The binder covers a surface of helices and loops, with both charged and nonpolar side chains, on a co-chaperone DjlA N-terminal domain-containing protein from Planctomycetota. It is an 84-residue minibinder with two helices. All structures and binding outcomes here are computed, and none comes from an experiment.

Target: MADFPEPADERGDSAESCSDVPDGAAVFPLIPDELGIHPLLLAVIHAVVFFDGSDVEVINDAAANEALNYFATYLQRLRGPDLMRIREDMDCLIAFGKQEGWPKEEMQFLQGFLKEFGVGQGKVQQDVL

Starting binder: NIMNKEEFEEFVKKRLKKYNIIEKMLEEEIEEFIKEAERKGMDPEEYKKKLKALRKRLKLFRKEKMKFRIHANQYRRQLEELEQ

Folding the sequences together gives this model.
Amino acid sequence: MADFPEPADERGDSAESCSDVPDGAAVFPLIPDELGIHPLLLAVIHAVVFFDGSDVEVINDAAANEALNYFATYLQRLRGPDLMRIREDMDCLIAFGKQEGWPKEEMQFLQGFLKEFGVGQGKVQQDVL
Amino acid sequence: NIMNKEEFEEFVKKRLKKYNIIEKMLEEEIEEFIKEAERKGMDPEEYKKKLKALRKRLKLFRKEKMKFRIHANQYRRQLEELEQ
């Protein structure tokens, strides 16, 4: 269904022409510490982008999907204040991406992230299945 | 309409069976392409490009299967919470 954007703005020399990222690997941008976004959320987002967005030559897609299923399992345990914190941090990240002019695909990924992983949604309707 | 747990698990089983059939078909399509490309001596760059496209189709389909599993698990949790 949705393609994860990949990789955001590979200018080919973002680290002064030194890049160890393999061809076909998906890497989410480094987020400034000043935004105060939960570091575990950032780690999970980076992992999701890497597992889901990378070419099959980099990551076996069946194995990646199993890992992503476990991510969803644990993320779905978020409740109460933890869930509220994560929603706020996602909103902050989305606002930052809009400010930075991130590609449409990357913005769509962020905006759909919690829903796609079944996090904190109300009752699941049969037609969503 | 809230399915009971037995109806839900049967629904999930049927949908996964359909997903698995289509997934196998896509895997076989890739295997057949590889054999035919070797038999023909396909140009290596053309081979890499076409194989990548076929593998991307399979990856996208597997992602749809994964999304179904994720939301099925969410619904299962909700059904279990109602039992409490």

Substitutions are always in the binder. Each mutant is made from and compared with the parent, the best design so far.

## Mutant 1

Problem: Leu58, in the second helix, grazes target Asp61. How does leucine 58 to phenylalanine affect binding?

Solution: Predicted binding is impaired, and the parent stays. No reliable bound structure emerges, so contacts cannot explain why, though the ring may be too bulky.

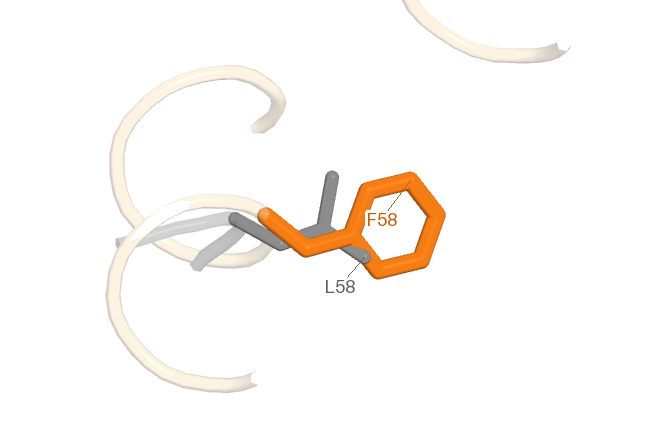
Leucine 58 to phenylalanine, old side chain gray and new orange, with no target residue (otherwise blue) near enough to draw. Here and below, any dashes link polar atoms that lie close in one sampled model; the text goes by what most predictions agree on, which may be fewer bonds.

## Mutant 2

Problem: Phe8 brushes target Leu129, Glu64 has no lasting contact, and Arg69 forms a salt bridge with target Glu66. Do phenylalanine 8 to tyrosine, glutamate 64 to alanine and arginine 69 to asparagine strengthen or weaken the grip?

Solution: They weaken the predicted grip and are dropped. The binder's placement is uncertain. Losing the salt bridge is a plausible cause, but that substitution is not isolated.

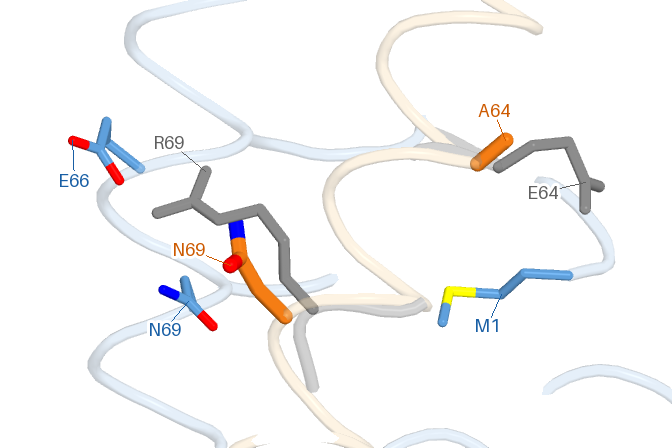
Arginine 69 to asparagine and glutamate 64 to alanine, with target Met1, Glu66 and Asn69.

## Mutant 3

Problem: Glu64 lacks a steady partner, while Gln74 hydrogen-bonds to target Gly118's backbone and touches target Val124. Do glutamate 64 to lysine and glutamine 74 to lysine make the binder stickier?

Solution: No, it is predicted to be about equally sticky, and neither is kept. Lys74 bonds to the backbone of target Gly118, Gly120 and Gly122, perhaps only repaying the cost of pulling its charge from water.

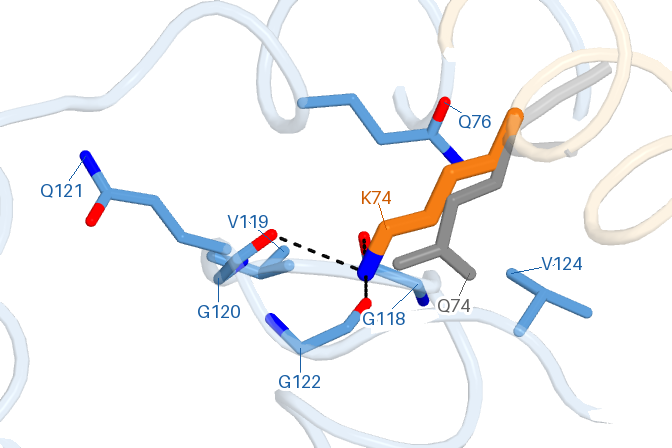
Glutamine 74 to lysine, with target Gly118, Gly120 and Gly122.

## Mutant 4

Problem: Lys63 pairs with target Asp52, Phe68 rests on target Leu129, and Asn73 skims target Asn69 and Gln76. Would lysine 63 to histidine, phenylalanine 68 to valine and asparagine 73 to leucine be an upgrade?

Solution: No, the prediction is a wash, so the parent stands. His63 hydrogen-bonds to target Asp52, Val68 nearly loses target Leu129, and Leu73 meets target Thr73. Gains and losses may cancel.

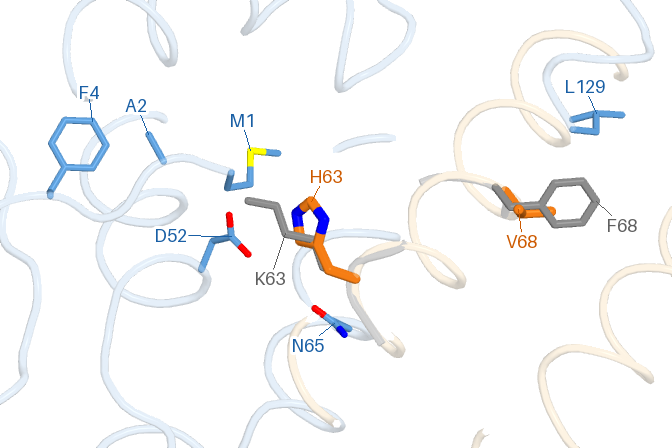
Lysine 63 to histidine and phenylalanine 68 to valine, with target Asp52 and Leu129.

## Mutant 5

Problem: Leu58 lightly touches target Asp61, and Phe68 lies against target Leu129. What is the binding outcome of leucine 58 to tyrosine with phenylalanine 68 to isoleucine?

Solution: Computed binding is impaired, and both are discarded. No dependable complex emerges. Both aromatic residues tried at position 58 accompany a loss, suggesting crowding, although Ile68 may contribute.

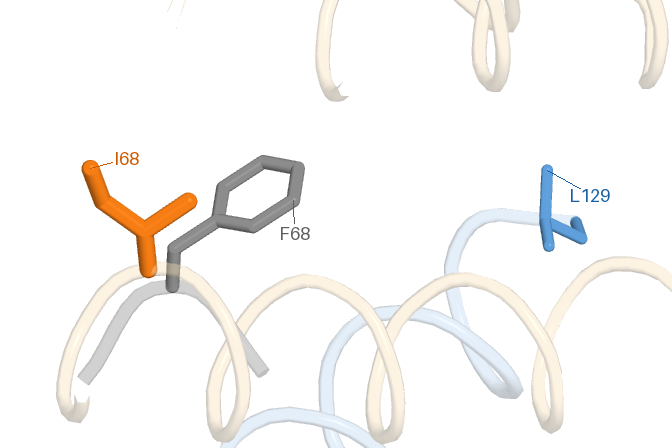
Phenylalanine 68 to isoleucine, with target Leu129.

## Mutant 6

Problem: Phe11, in the first helix, contacts target Leu129, while Asn73 scarcely reaches target Asn69 and Gln76. Do phenylalanine 11 to alanine and asparagine 73 to glutamine tighten or loosen the grip?

Solution: They tighten the modelled grip, and this mutant becomes the parent. Ala11 only grazes target Leu129, but Gln73 settles against target Gln76. Glutamine's extra reach may help, though neither substitution is tested alone.

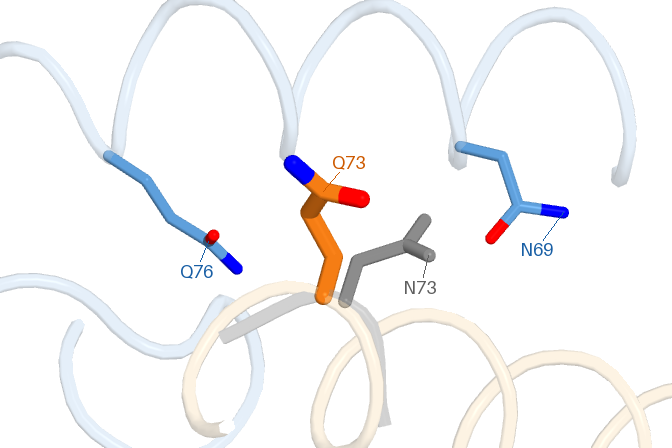
Asparagine 73 to glutamine, with target Asn69 and Gln76.

## Mutant 7

Problem: Lys67 forms a salt bridge with target Glu116. Does lysine 67 to asparagine make the binder stickier?

Solution: No, expected stickiness is similar, and Lys67 stays. Asn67 hardly reaches target Glu116, which binder His71 now touches, so the bridge seems dispensable.

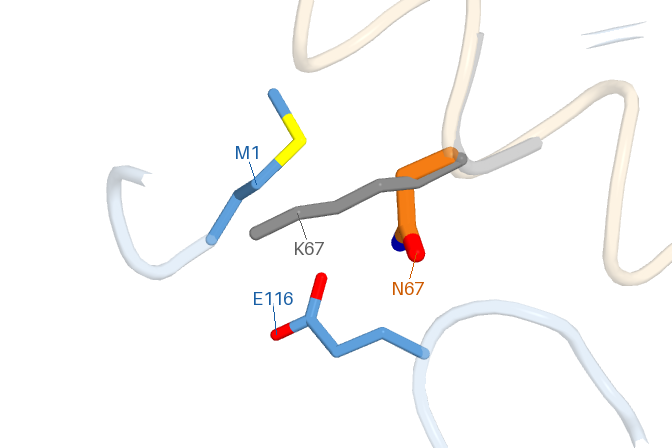
Lysine 67 to asparagine, with target Met1 and Glu116.

## Mutant 8

Problem: Ala11 brushes target Leu129, and Lys59 hydrogen-bonds to the backbone of target Asp52 and Ser54. Would swapping alanine 11 to valine and lysine 59 to histidine be an upgrade?

Solution: No, it is a predicted downgrade, and the parent remains. The complex cannot be modelled with confidence. Histidine probably lacks the reach for lysine's bonds, but Val11 could share the blame.

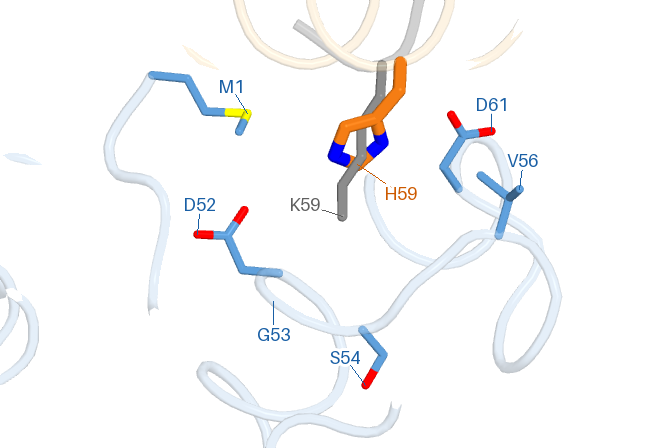
Lysine 59 to histidine, with target Asp52, Ser54 and Asp61.

## Mutant 9

Problem: Asn1 skims target Gln126, and Glu81 forms a salt bridge with target Arg79. How do asparagine 1 to histidine and glutamate 81 to arginine affect binding?

Solution: Predicted binding is essentially unchanged, and neither is kept. His1 bonds through its backbone to target Gln126, while Arg81 puts a positive charge near target Arg79. Water may screen charges at this end of the helix.

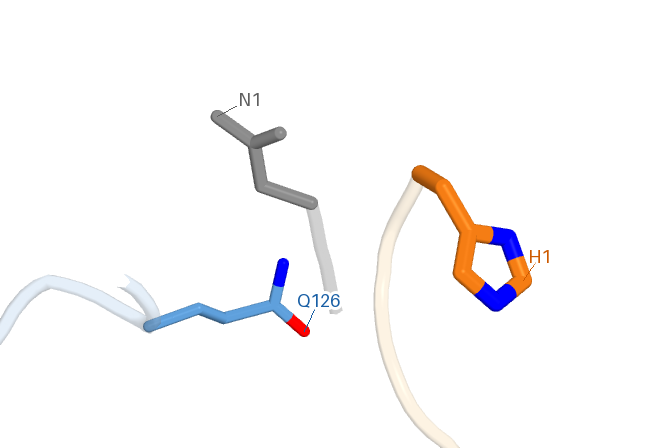
Asparagine 1 to histidine, with target Gln126.

## Mutant 10

Problem: Met66, in the second helix, lies against Asn65 and Leu68 of a target helix. Does methionine 66 to threonine strengthen or weaken the grip?

Solution: Neither, the computed grip is much the same, so Met66 stays. Thr66 hydrogen-bonds to target Asn65 but loses target Leu68, possibly an even trade.

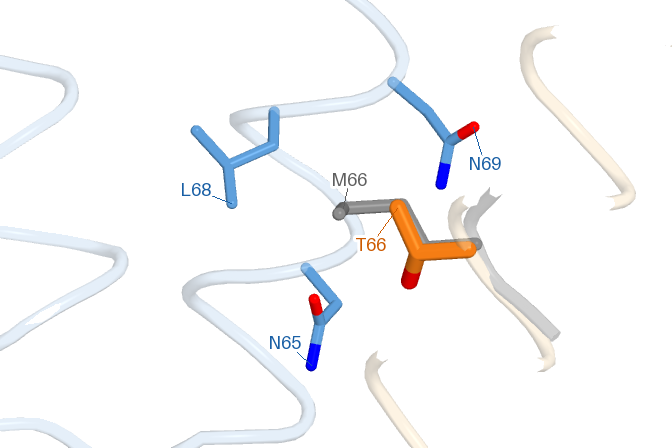
Methionine 66 to threonine, with target Asn65, Leu68 and Asn69.

## Mutant 11

Problem: Met66 still touches target Asn65 and Leu68. Does methionine 66 to leucine make the binder stickier?

Solution: Yes, it is predicted to be far stickier, and it becomes the parent. Leu66 keeps those contacts and adds target Asn69. Less flexible than methionine and longer than threonine, leucine probably fits this patch more snugly.

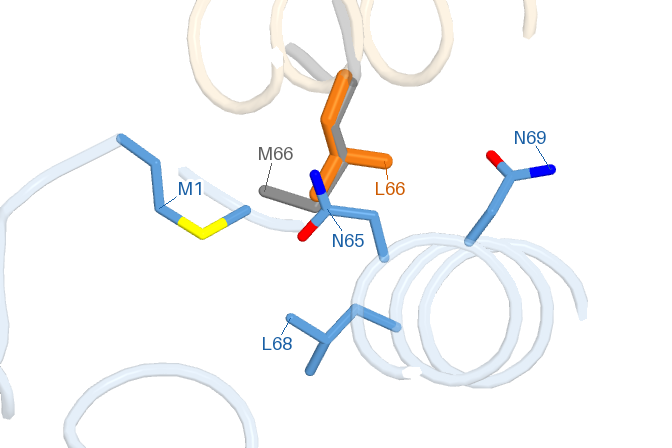
Methionine 66 to leucine, with target Asn65, Leu68 and Asn69.

## Mutant 12

Problem: Asn1, at the binder's tip, just reaches target Gln126. Would asparagine 1 to aspartate be an upgrade?

Solution: No, it is a predicted wash and is not kept. Like histidine, Asp1 bonds to target Gln126 through its backbone, suggesting that the side chain matters little.

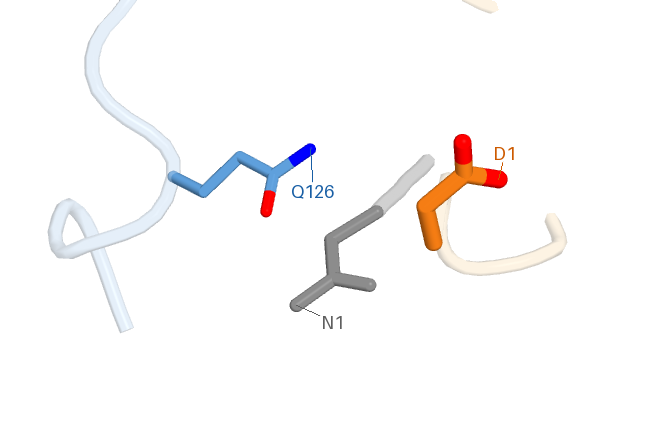
Asparagine 1 to aspartate, with target Gln126.

## Mutant 13

Problem: Lys56 has no persistent contact, and Gln78 hydrogen-bonds to target Gly122's backbone. What is the binding outcome of lysine 56 to isoleucine with glutamine 78 to aspartate?

Solution: Predicted binding improves, and both join the parent. Ile56 brushes target Val56, Asp78 keeps the backbone bond, and binder Lys52 gains a salt bridge with target Asp55. The helix may sit better, but neither substitution can be credited alone.

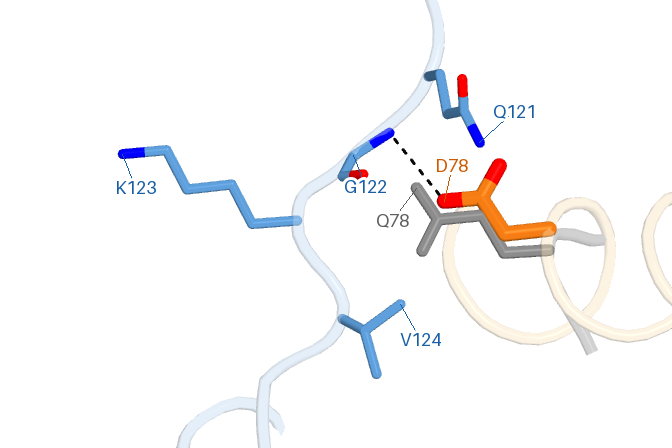
Glutamine 78 to aspartate, with target Gly122, Lys123 and Val124.

## Mutant 14

Problem: Gln74 now bonds to the backbone of target Gly118 and Gly120. Does glutamine 74 to lysine alone strengthen or weaken the grip?

Solution: Neither, the modelled grip hardly changes, and Gln74 stays. Lys74 keeps the bond to target Gly120. Binder Gln73 gains a bond to target Asn69 as binder Asp78 loses its bond to target Gly122, perhaps balancing out.

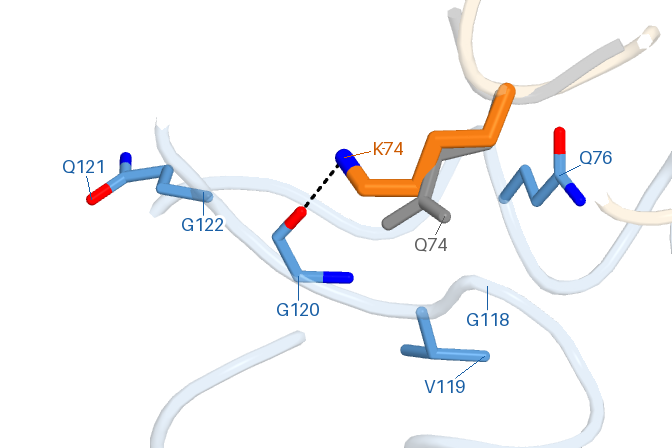
Glutamine 74 to lysine, with target Gln76, Gly118 and Gly120.

## Mutant 15

Problem: Phe8 touches target Leu129, Lys63 pairs with target Asp52, and Gln74 bonds to target Gly118 and Gly120. Do phenylalanine 8 to tryptophan, lysine 63 to tyrosine and glutamine 74 to histidine make the binder stickier?

Solution: No, it is predicted to be far less sticky, and all are dropped. Trp8 still touches target Leu129, Tyr63 trades the salt bridge for a hydrogen bond to target Glu116, and His74 loses target Gly120. These polar losses may add up, although Mutant 4 tolerates losing that bridge.

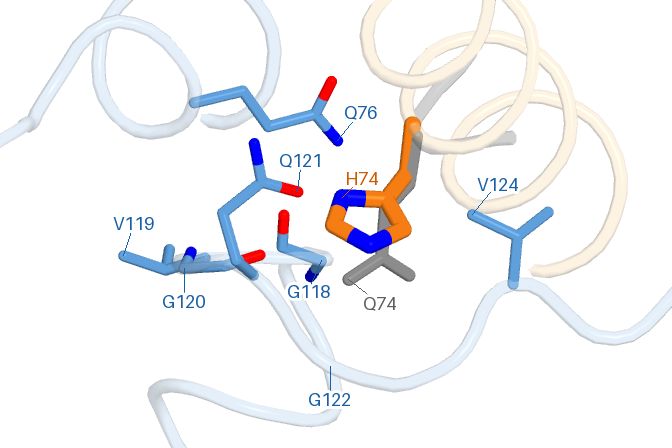
Glutamine 74 to histidine, with target Gln76, Gly118 and Gly120.

## Mutant 16

Problem: Arg57, in the second helix, makes no lasting target contact. Would arginine 57 to glutamate be an upgrade?

Solution: No, the prediction is a wash, and the parent stands. Glu57 also lacks a target partner, which probably explains why reversing the charge matters so little.

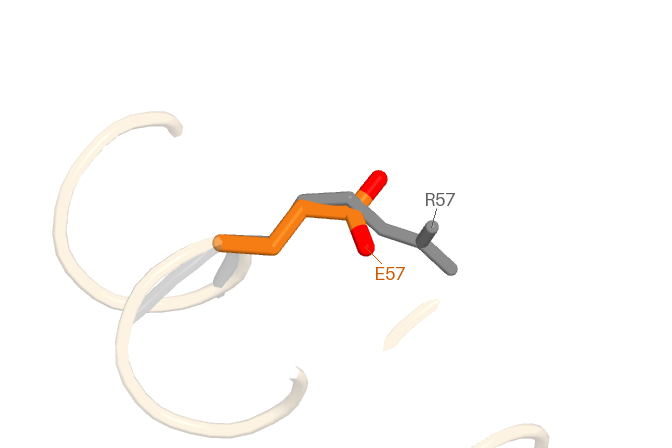
Arginine 57 to glutamate, with no target residue near enough to draw.

## Mutant 17

Problem: Ala11 touches target Leu129, Ile21 has no steady partner on the target, and Gln74 bonds to target Gly118 and Gly120. How do alanine 11 to phenylalanine, isoleucine 21 to alanine and glutamine 74 to lysine affect binding?

Solution: Predicted binding improves, and all are kept. Phe11 and now binder Tyr75 lie against target Leu129, Ala21 remains unengaged, and Lys74 holds target Gly120. Since Lys74 alone is neutral, the gain probably involves the other substitutions, perhaps through aromatic packing around target Leu129.

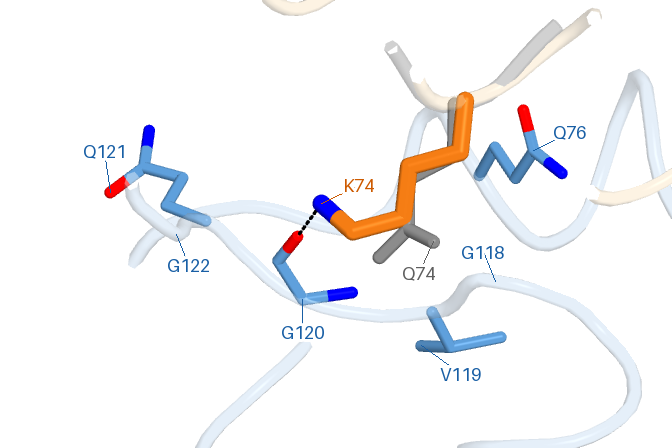
Glutamine 74 to lysine, with target Gln76, Gly118 and Gly120.

## What the target wants

Mutant 17 is the best design, with a confidently modelled interface and far better predicted binding than the start. It carries Ala21, Ile56, Leu66, Gln73, Lys74 and Asp78, with Phe11 restored.

Final binder: NIMNKEEFEEFVKKRLKKYNAIEKMLEEEIEEFIKEAERKGMDPEEYKKKLKALRIRLKLFRKEKLKFRIHAQKYRRDLEELEQ

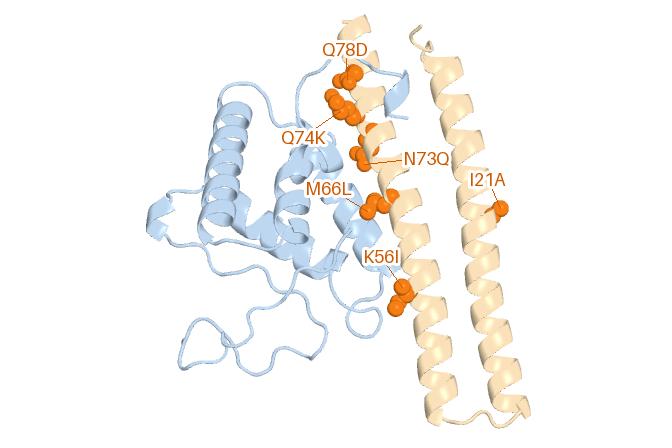
The final complex, target pale blue and binder pale orange, with side chains that differ from the start as orange spheres.

The predictions favor an interface carried by the binder's second helix. The clearest preference is for leucine at position 66, against target Asn65, Leu68 and Asn69. Nearby, nonpolar Ile70, never varied, covers target Ala72 and Phe117. Long, positive side chains at binder positions 59, 62, 63 and 69 face target Asp52, Asp61 and Glu66.

Farther along, the favored designs have glutamine at 73 and either glutamine or lysine at 74 to bond with the target's glycine-rich loop. Aspartate at 78 is favored together with isoleucine at 56. Aromatic binder residues at 8, 11 and 75 gather around target Leu129.

The predictions argue against aromatic rings at 58 and, less certainly because substitutions come in groups, against shortening Lys59 or Arg69 or combining Trp8, Tyr63 and His74. The substitutions tried at binder positions 1, 57, 67 and 81 offer no predicted gain.